The starting design is a 71-residue minibinder with three helices, and the modelling finds no reliable way to seat it on its target, a YugN-like family protein from Paenibacillus. All structures and binding effects here are computed predictions, not experimental findings.

Target sequence: MIIENSGLNGLQSDLAHLDDSAEQLGFVRWQWEYYRATYDLKLEDQATQSEYFVRVSTRAVEGKLENPHAVLVIEHVYIGKATFPHGLEYESPIPQPIMSVANQRLEQLKQLLA

Starting design: QSVYDLSDEEFIELAKKYFKKEFLIDDEEVEEIFKKFLEMGEENMSDFERRMWRNMKKLAQEYLDYYEAHQ

Each mutant makes a few swaps in the incumbent, the best binder so far.

Should I expect I25→D/M52→R/M56→V to boost binding? No, a decline is predicted. Charges replace hydrophobic side chains at loop position 25 and helix 3 position 52, while 56 shrinks. Losing nonpolar surface may hurt, but without a trustworthy pose that is a guess.

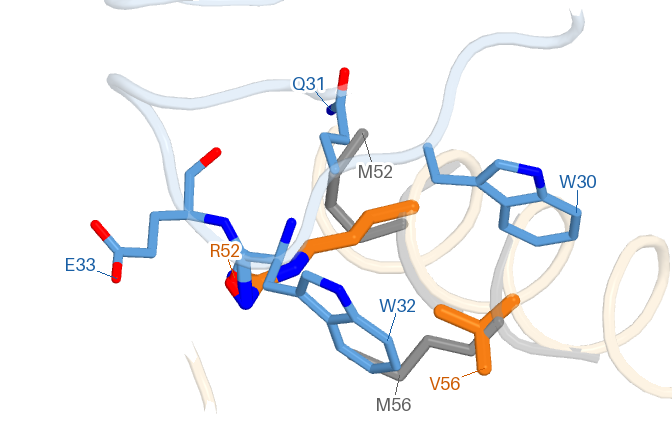
M52→R/M56→V near target W30, Q31, W32 and E33, with the old binder overlaid on the new pose; old side chains are gray, new ones orange and target residues blue. These views use one predicted model apiece and draw its polar contacts as dashes; some don't hold up in repeat predictions, and the text doesn't count them.

Should I worry that E22→Q/D47→S/R51→K might wreck binding? No, it seems to leave predicted binding about the same. Helices 1 and 3 each lose an acid, and 51 stays positive. The pose remains unsettled, and the start stays the incumbent.

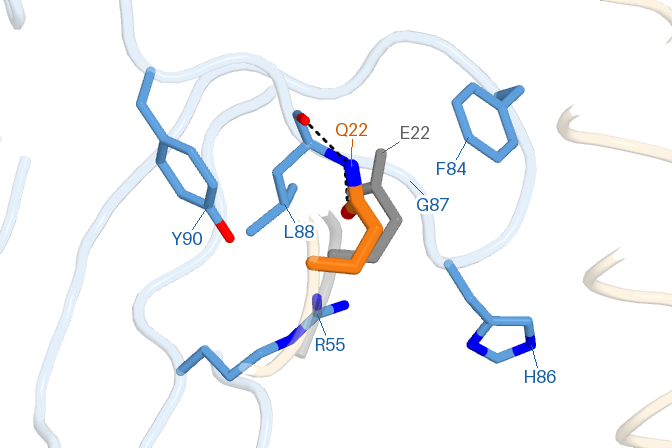
E22→Q near target R55, F84, H86 and L88.

Does F19→I/F23→Q/S46→Y raise, lower or preserve binding? It is predicted to lower it. Helix 1 gives up two aromatic rings and a loop gains one. The lost rings may matter for packing, though no dependable pose confirms it.

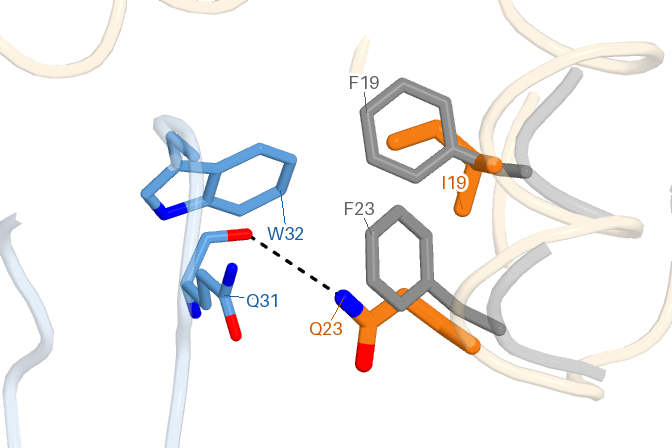
F19→I/F23→Q near target Q31 and W32, with the old binder overlaid on the new pose.

Should I expect F48→D/E49→I/M52→Y to strengthen binding? No, expect little change. These swaps shift an acid and an aromatic ring along helix 3 without settling the binder on the target, and they are dropped.

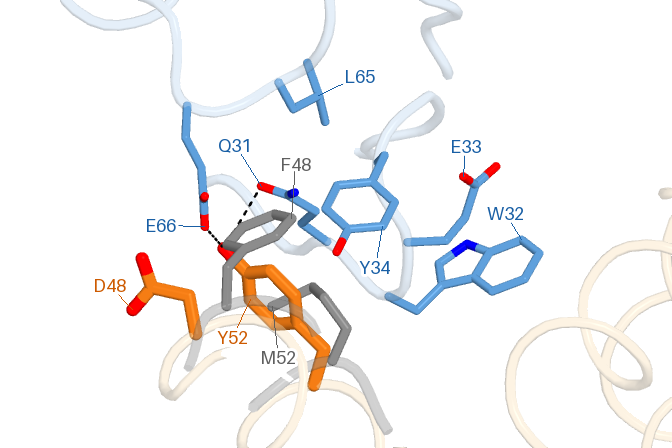
F48→D/M52→Y near target Q31, W32, Y34 and E66.

Is there reason to fear that F23→N/F48→M/E49→Y hurts binding? Yes, binding is predicted to worsen. Helix 1 again trades F23 for a polar side chain, a possible common cause, but helix 3 changes too and the placement is still uncertain.

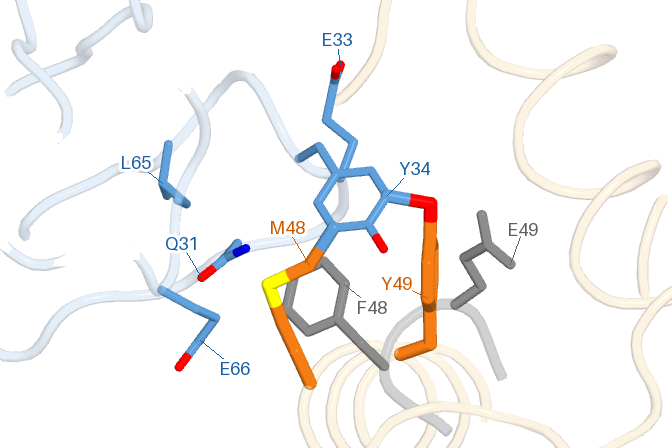
F48→M/E49→Y near target Q31, Y34 and E66.

Does F48→Y/E62→W raise, lower or preserve binding? It raises predicted binding, and a definite pose emerges. On helix 3, Y48 hydrogen-bonds to target Q31 and rests against target Y34 and E66, while W62 lies on target F84 and P85. The added hydroxyl and the broad indole may anchor separate parts of the helix, though neither can be credited alone. This becomes the incumbent.

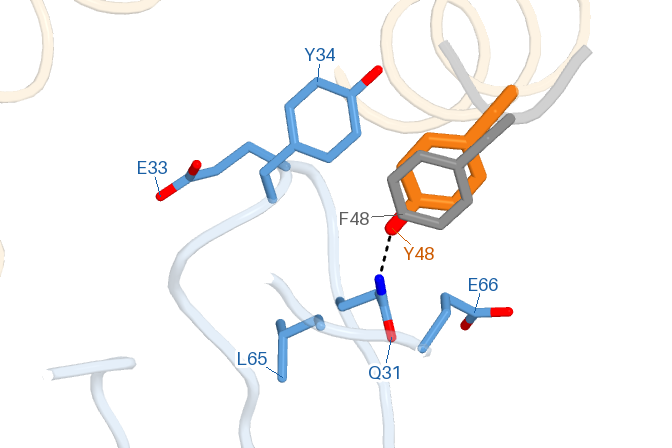
F48→Y near target Q31, Y34, L65 and E66.

Should I expect Y18→F/E22→S/I33→V to boost binding? Yes, a boost is predicted, and the swaps carry forward. On helix 1, S22 keeps the glutamate's hydrogen bond to the backbone of target L88. Its own backbone still bonds to target R55 but switches from target Y78 to Y90, and the binder's F23 backbone takes up Y78. A smaller residue may seat this stretch better. However, F18 also begins to graze target F84, and V33 on helix 2 keeps the contact with target E33, so the cause is not isolated.

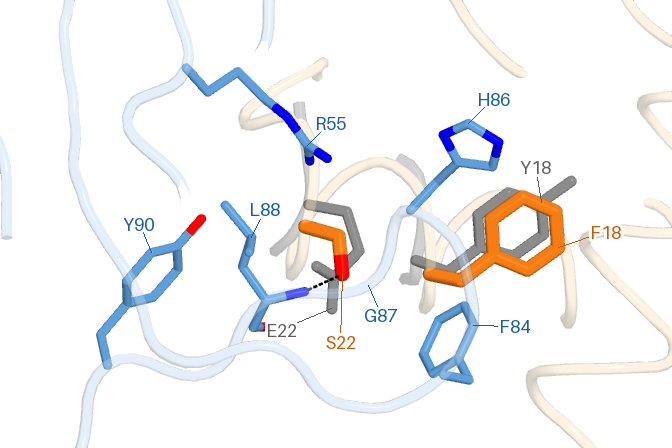
Y18→F/E22→S near target R55, F84, L88 and Y90.

Should I worry that N55→D/Y66→W might wreck binding? No, the model expects stronger binding, making this the incumbent. On helix 3, position 55 loses a faint contact with target Q31, while W66 covers target T83 and F84 as tyrosine did. The larger ring may cover them better, but the contacts do not clearly explain the gain.

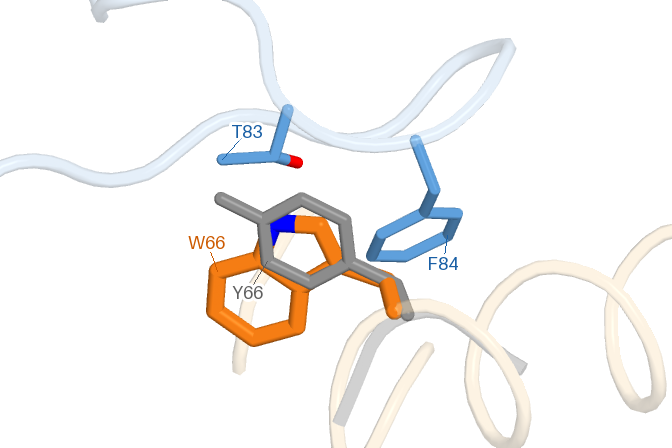
Y66→W beside target T83 and F84.

Does K21→L/Y48→S/E49→Y raise, lower or preserve binding? It lowers predicted binding sharply. S48 hydrogen-bonds to target Y34 but no longer reaches target Q31 or E66, and Y49 loses the glutamate's bond to that same Y34. On helix 1, L21 gains a backbone bond with target L88, apparently too little to compensate.

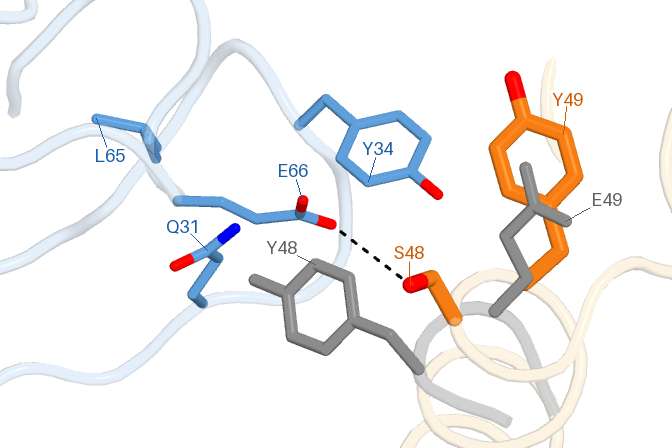
Y48→S/E49→Y near target Q31, Y34 and E66.

Should I expect K21→L/F23→Y to improve binding? No, expect a steep decline. Binder F23 nestles among target W30, W32, T38 and R55, with its backbone bonded to target Y78. Tyrosine loses the W32 and Y78 contacts, and binder S22 lets go of target G87 and L88, although L21's backbone bonds to target Y90. Accommodating the hydroxyl may displace this end of helix 1.

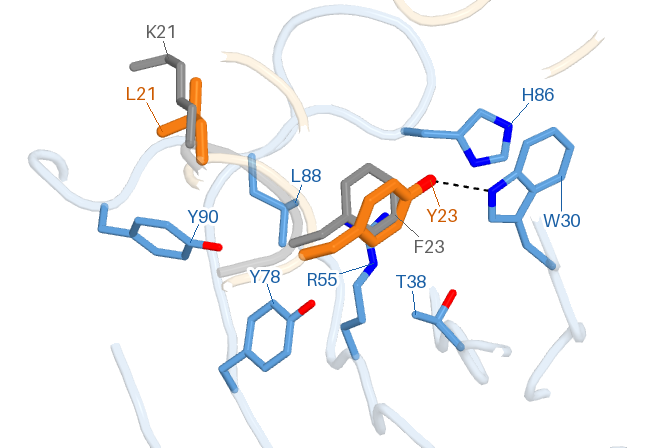
K21→L/F23→Y near target W30, R55, Y78 and Y90.

Should I be concerned that L24→M/Y48→K/L59→V weakens binding? Yes, it is predicted to. K48 forms a salt bridge with target E66 but gives up the hydrogen bond to target Q31, perhaps a poor trade. On helix 3, V59 keeps target W30 and exchanges target F84 for H86, while M24 in the loop adds target Y90.

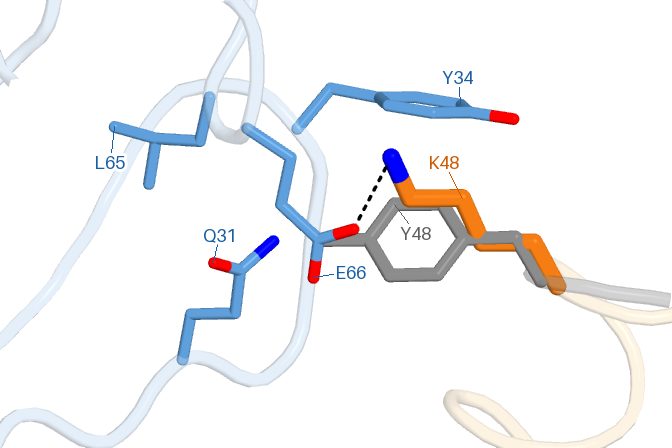
Y48→K near target Q31, Y34 and E66.

Does F23→Y/L59→A raise, lower or preserve binding? It lowers it greatly in the model. Y23 gains a hydrogen bond to target H86 but loses the backbone bond to target Y78, and S22 again releases target G87 and L88. Binder positions 59 and 62 both lose target F84. These losses may outweigh the new bond.

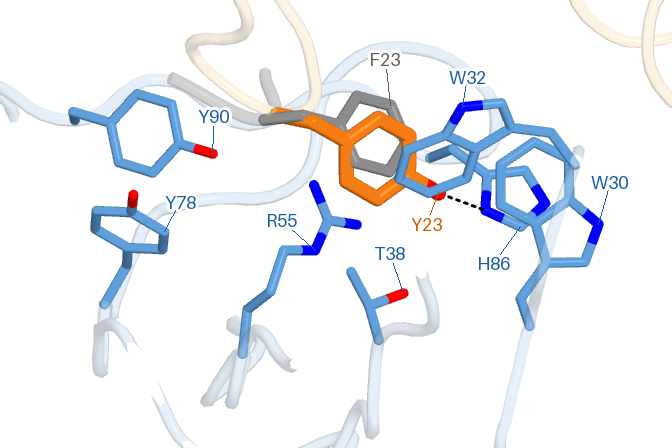
F23→Y among target W30, W32, R55 and H86.

Should I expect F23→Y/I25→V to boost binding? No, expect a large drop. Y23 keeps the ring's packing partners, and the shorter V25 still meets target W32. However, the backbone bond to target Y78 goes, S22 leaves target G87 and L88, and binder M52 leaves W32, suggesting a disturbance beyond the swapped sites.

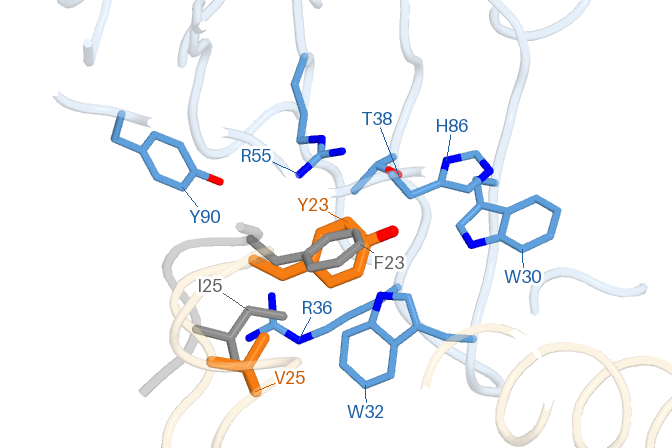
F23→Y/I25→V near target W30, W32, R36 and R55.

Should I worry that R51→N/M52→F/L59→I might damage binding? Yes, binding is predicted to worsen. F52 adds target Q31 and I59 adds target H86, while N51 loses a glancing contact with target E66. Binder Y48 and E49 lose their hydrogen bonds to target Q31 and Y34, so the extra packing may come at the expense of polar fit.

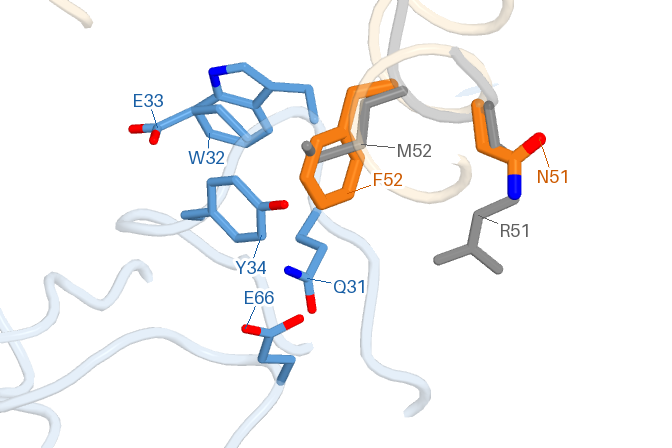
R51→N/M52→F near target Q31, W32, Y34 and E66.

Does F23→Y/F37→Y raise, lower or preserve binding? It lowers computed binding severely. Y23 retains the phenylalanine's contacts, Y37 on helix 2 stops brushing target W32, and L59 moves from target F84 to H86. Such modest changes do not explain so large a fall.

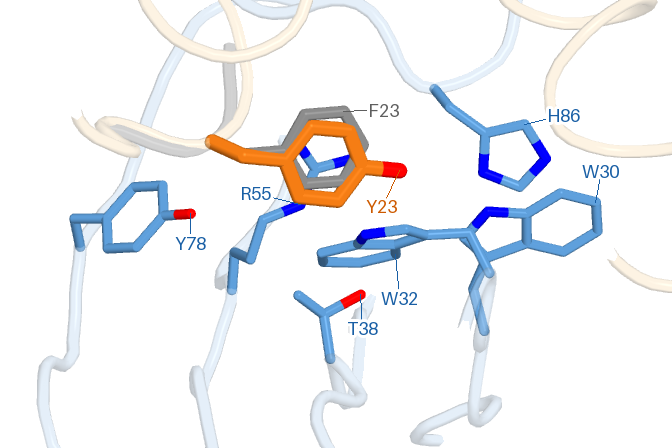
F23→Y among target W30, W32, R55 and Y78.

Should I expect I25→V/E43→A to help binding? No, expect a decline. Loop position 43 makes no lasting target contact either way, and V25 still leans on target W32. Valine may cover that ring less fully, though the contacts show no loss.

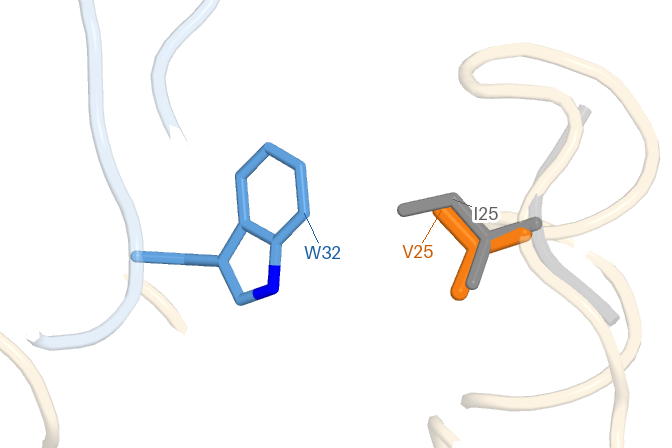
I25→V beside target W32.

Is there reason to fear that F23→Y/S46→A/L59→F wrecks binding? Yes, binding is predicted to be far worse. Y23 keeps the existing contacts, F59 trades target F84 for H86, and A46 loses a light touch on target Y34. Binder Y48 also loses its bond to target Q31, which may contribute.

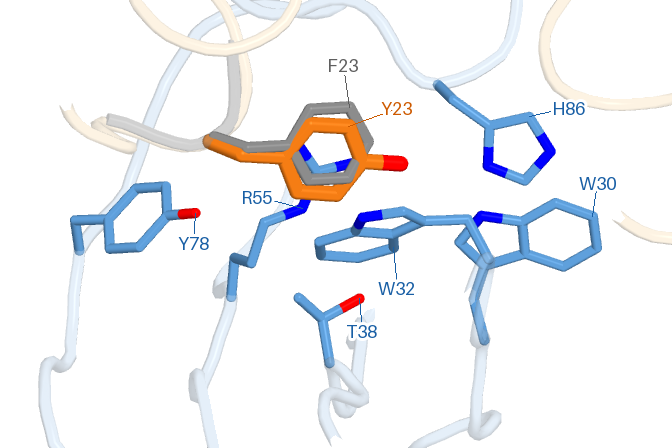
F23→Y among target W30, W32, T38 and H86.

Does F23→Y/L59→A/W62→E raise, lower or preserve binding? It raises predicted binding, and the swaps are kept. Y23 hydrogen-bonds to target H86, A59 meets target W30 and H86, and E62 touches only target P85. Binder F18 and K21 settle against target F84. Only W62→E separates this mutant from the much poorer F23→Y/L59→A, so restoring glutamate is decisive in this setting. Every poor Y23 mutant carried W62, and removing that bulk may let target F84 to H86 accommodate the tyrosine, although the similar contacts leave the mechanism uncertain.

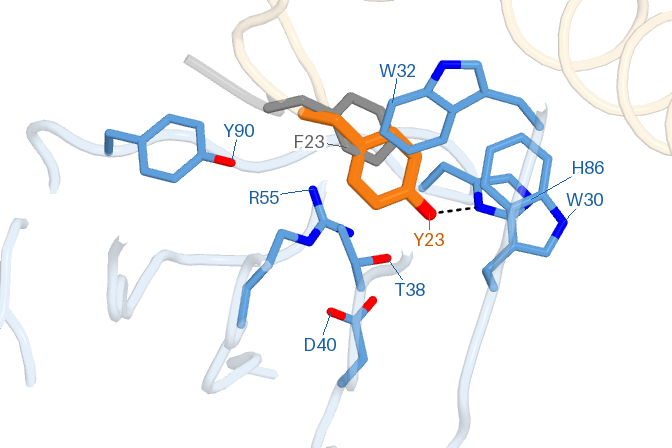
F23→Y among target W30, W32, D40, R55 and H86.

This mutant is the best overall, with a confidently modelled interface and far better predicted binding than the start. It carries Y18→F/E22→S/F23→Y/I33→V/F48→Y/N55→D/L59→A/Y66→W.

Final design: QSVYDLSDEEFIELAKKFFKKSYLIDDEEVEEVFKKFLEMGEENMSDYERRMWRDMKKAAQEYLDWYEAHQ

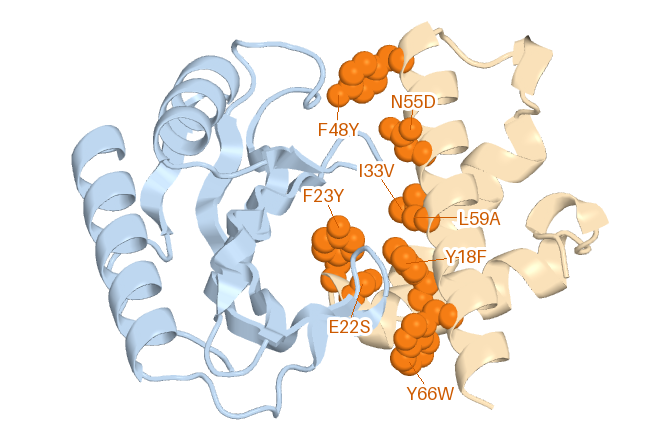
The final complex, with the target pale blue, the binder pale orange and side chains that differ from the start as orange spheres.

The predictions favor an aromatic ring at binder position 23, set among target W30, W32, T38 and R55, beside a serine at 22 whose backbone bonds to the target. Hydrophobic binder residues F19, I25, F34 and M52 surround target W32. Tyrosine at 48 and glutamate at 49 supply hydrogen bonds to target Q31 and Y34, and aromatics at 18, 63 and 66 cover target F84.

Mutants with an amide at 23, aspartate or valine at 25, or serine or lysine at 48 are disfavored, though each carries other swaps too. Above all, the predictions favor choosing binder positions 23, 59 and 62 together: tyrosine at 23 does well with alanine at 59 and glutamate at 62, and is best avoided alongside tryptophan at 62.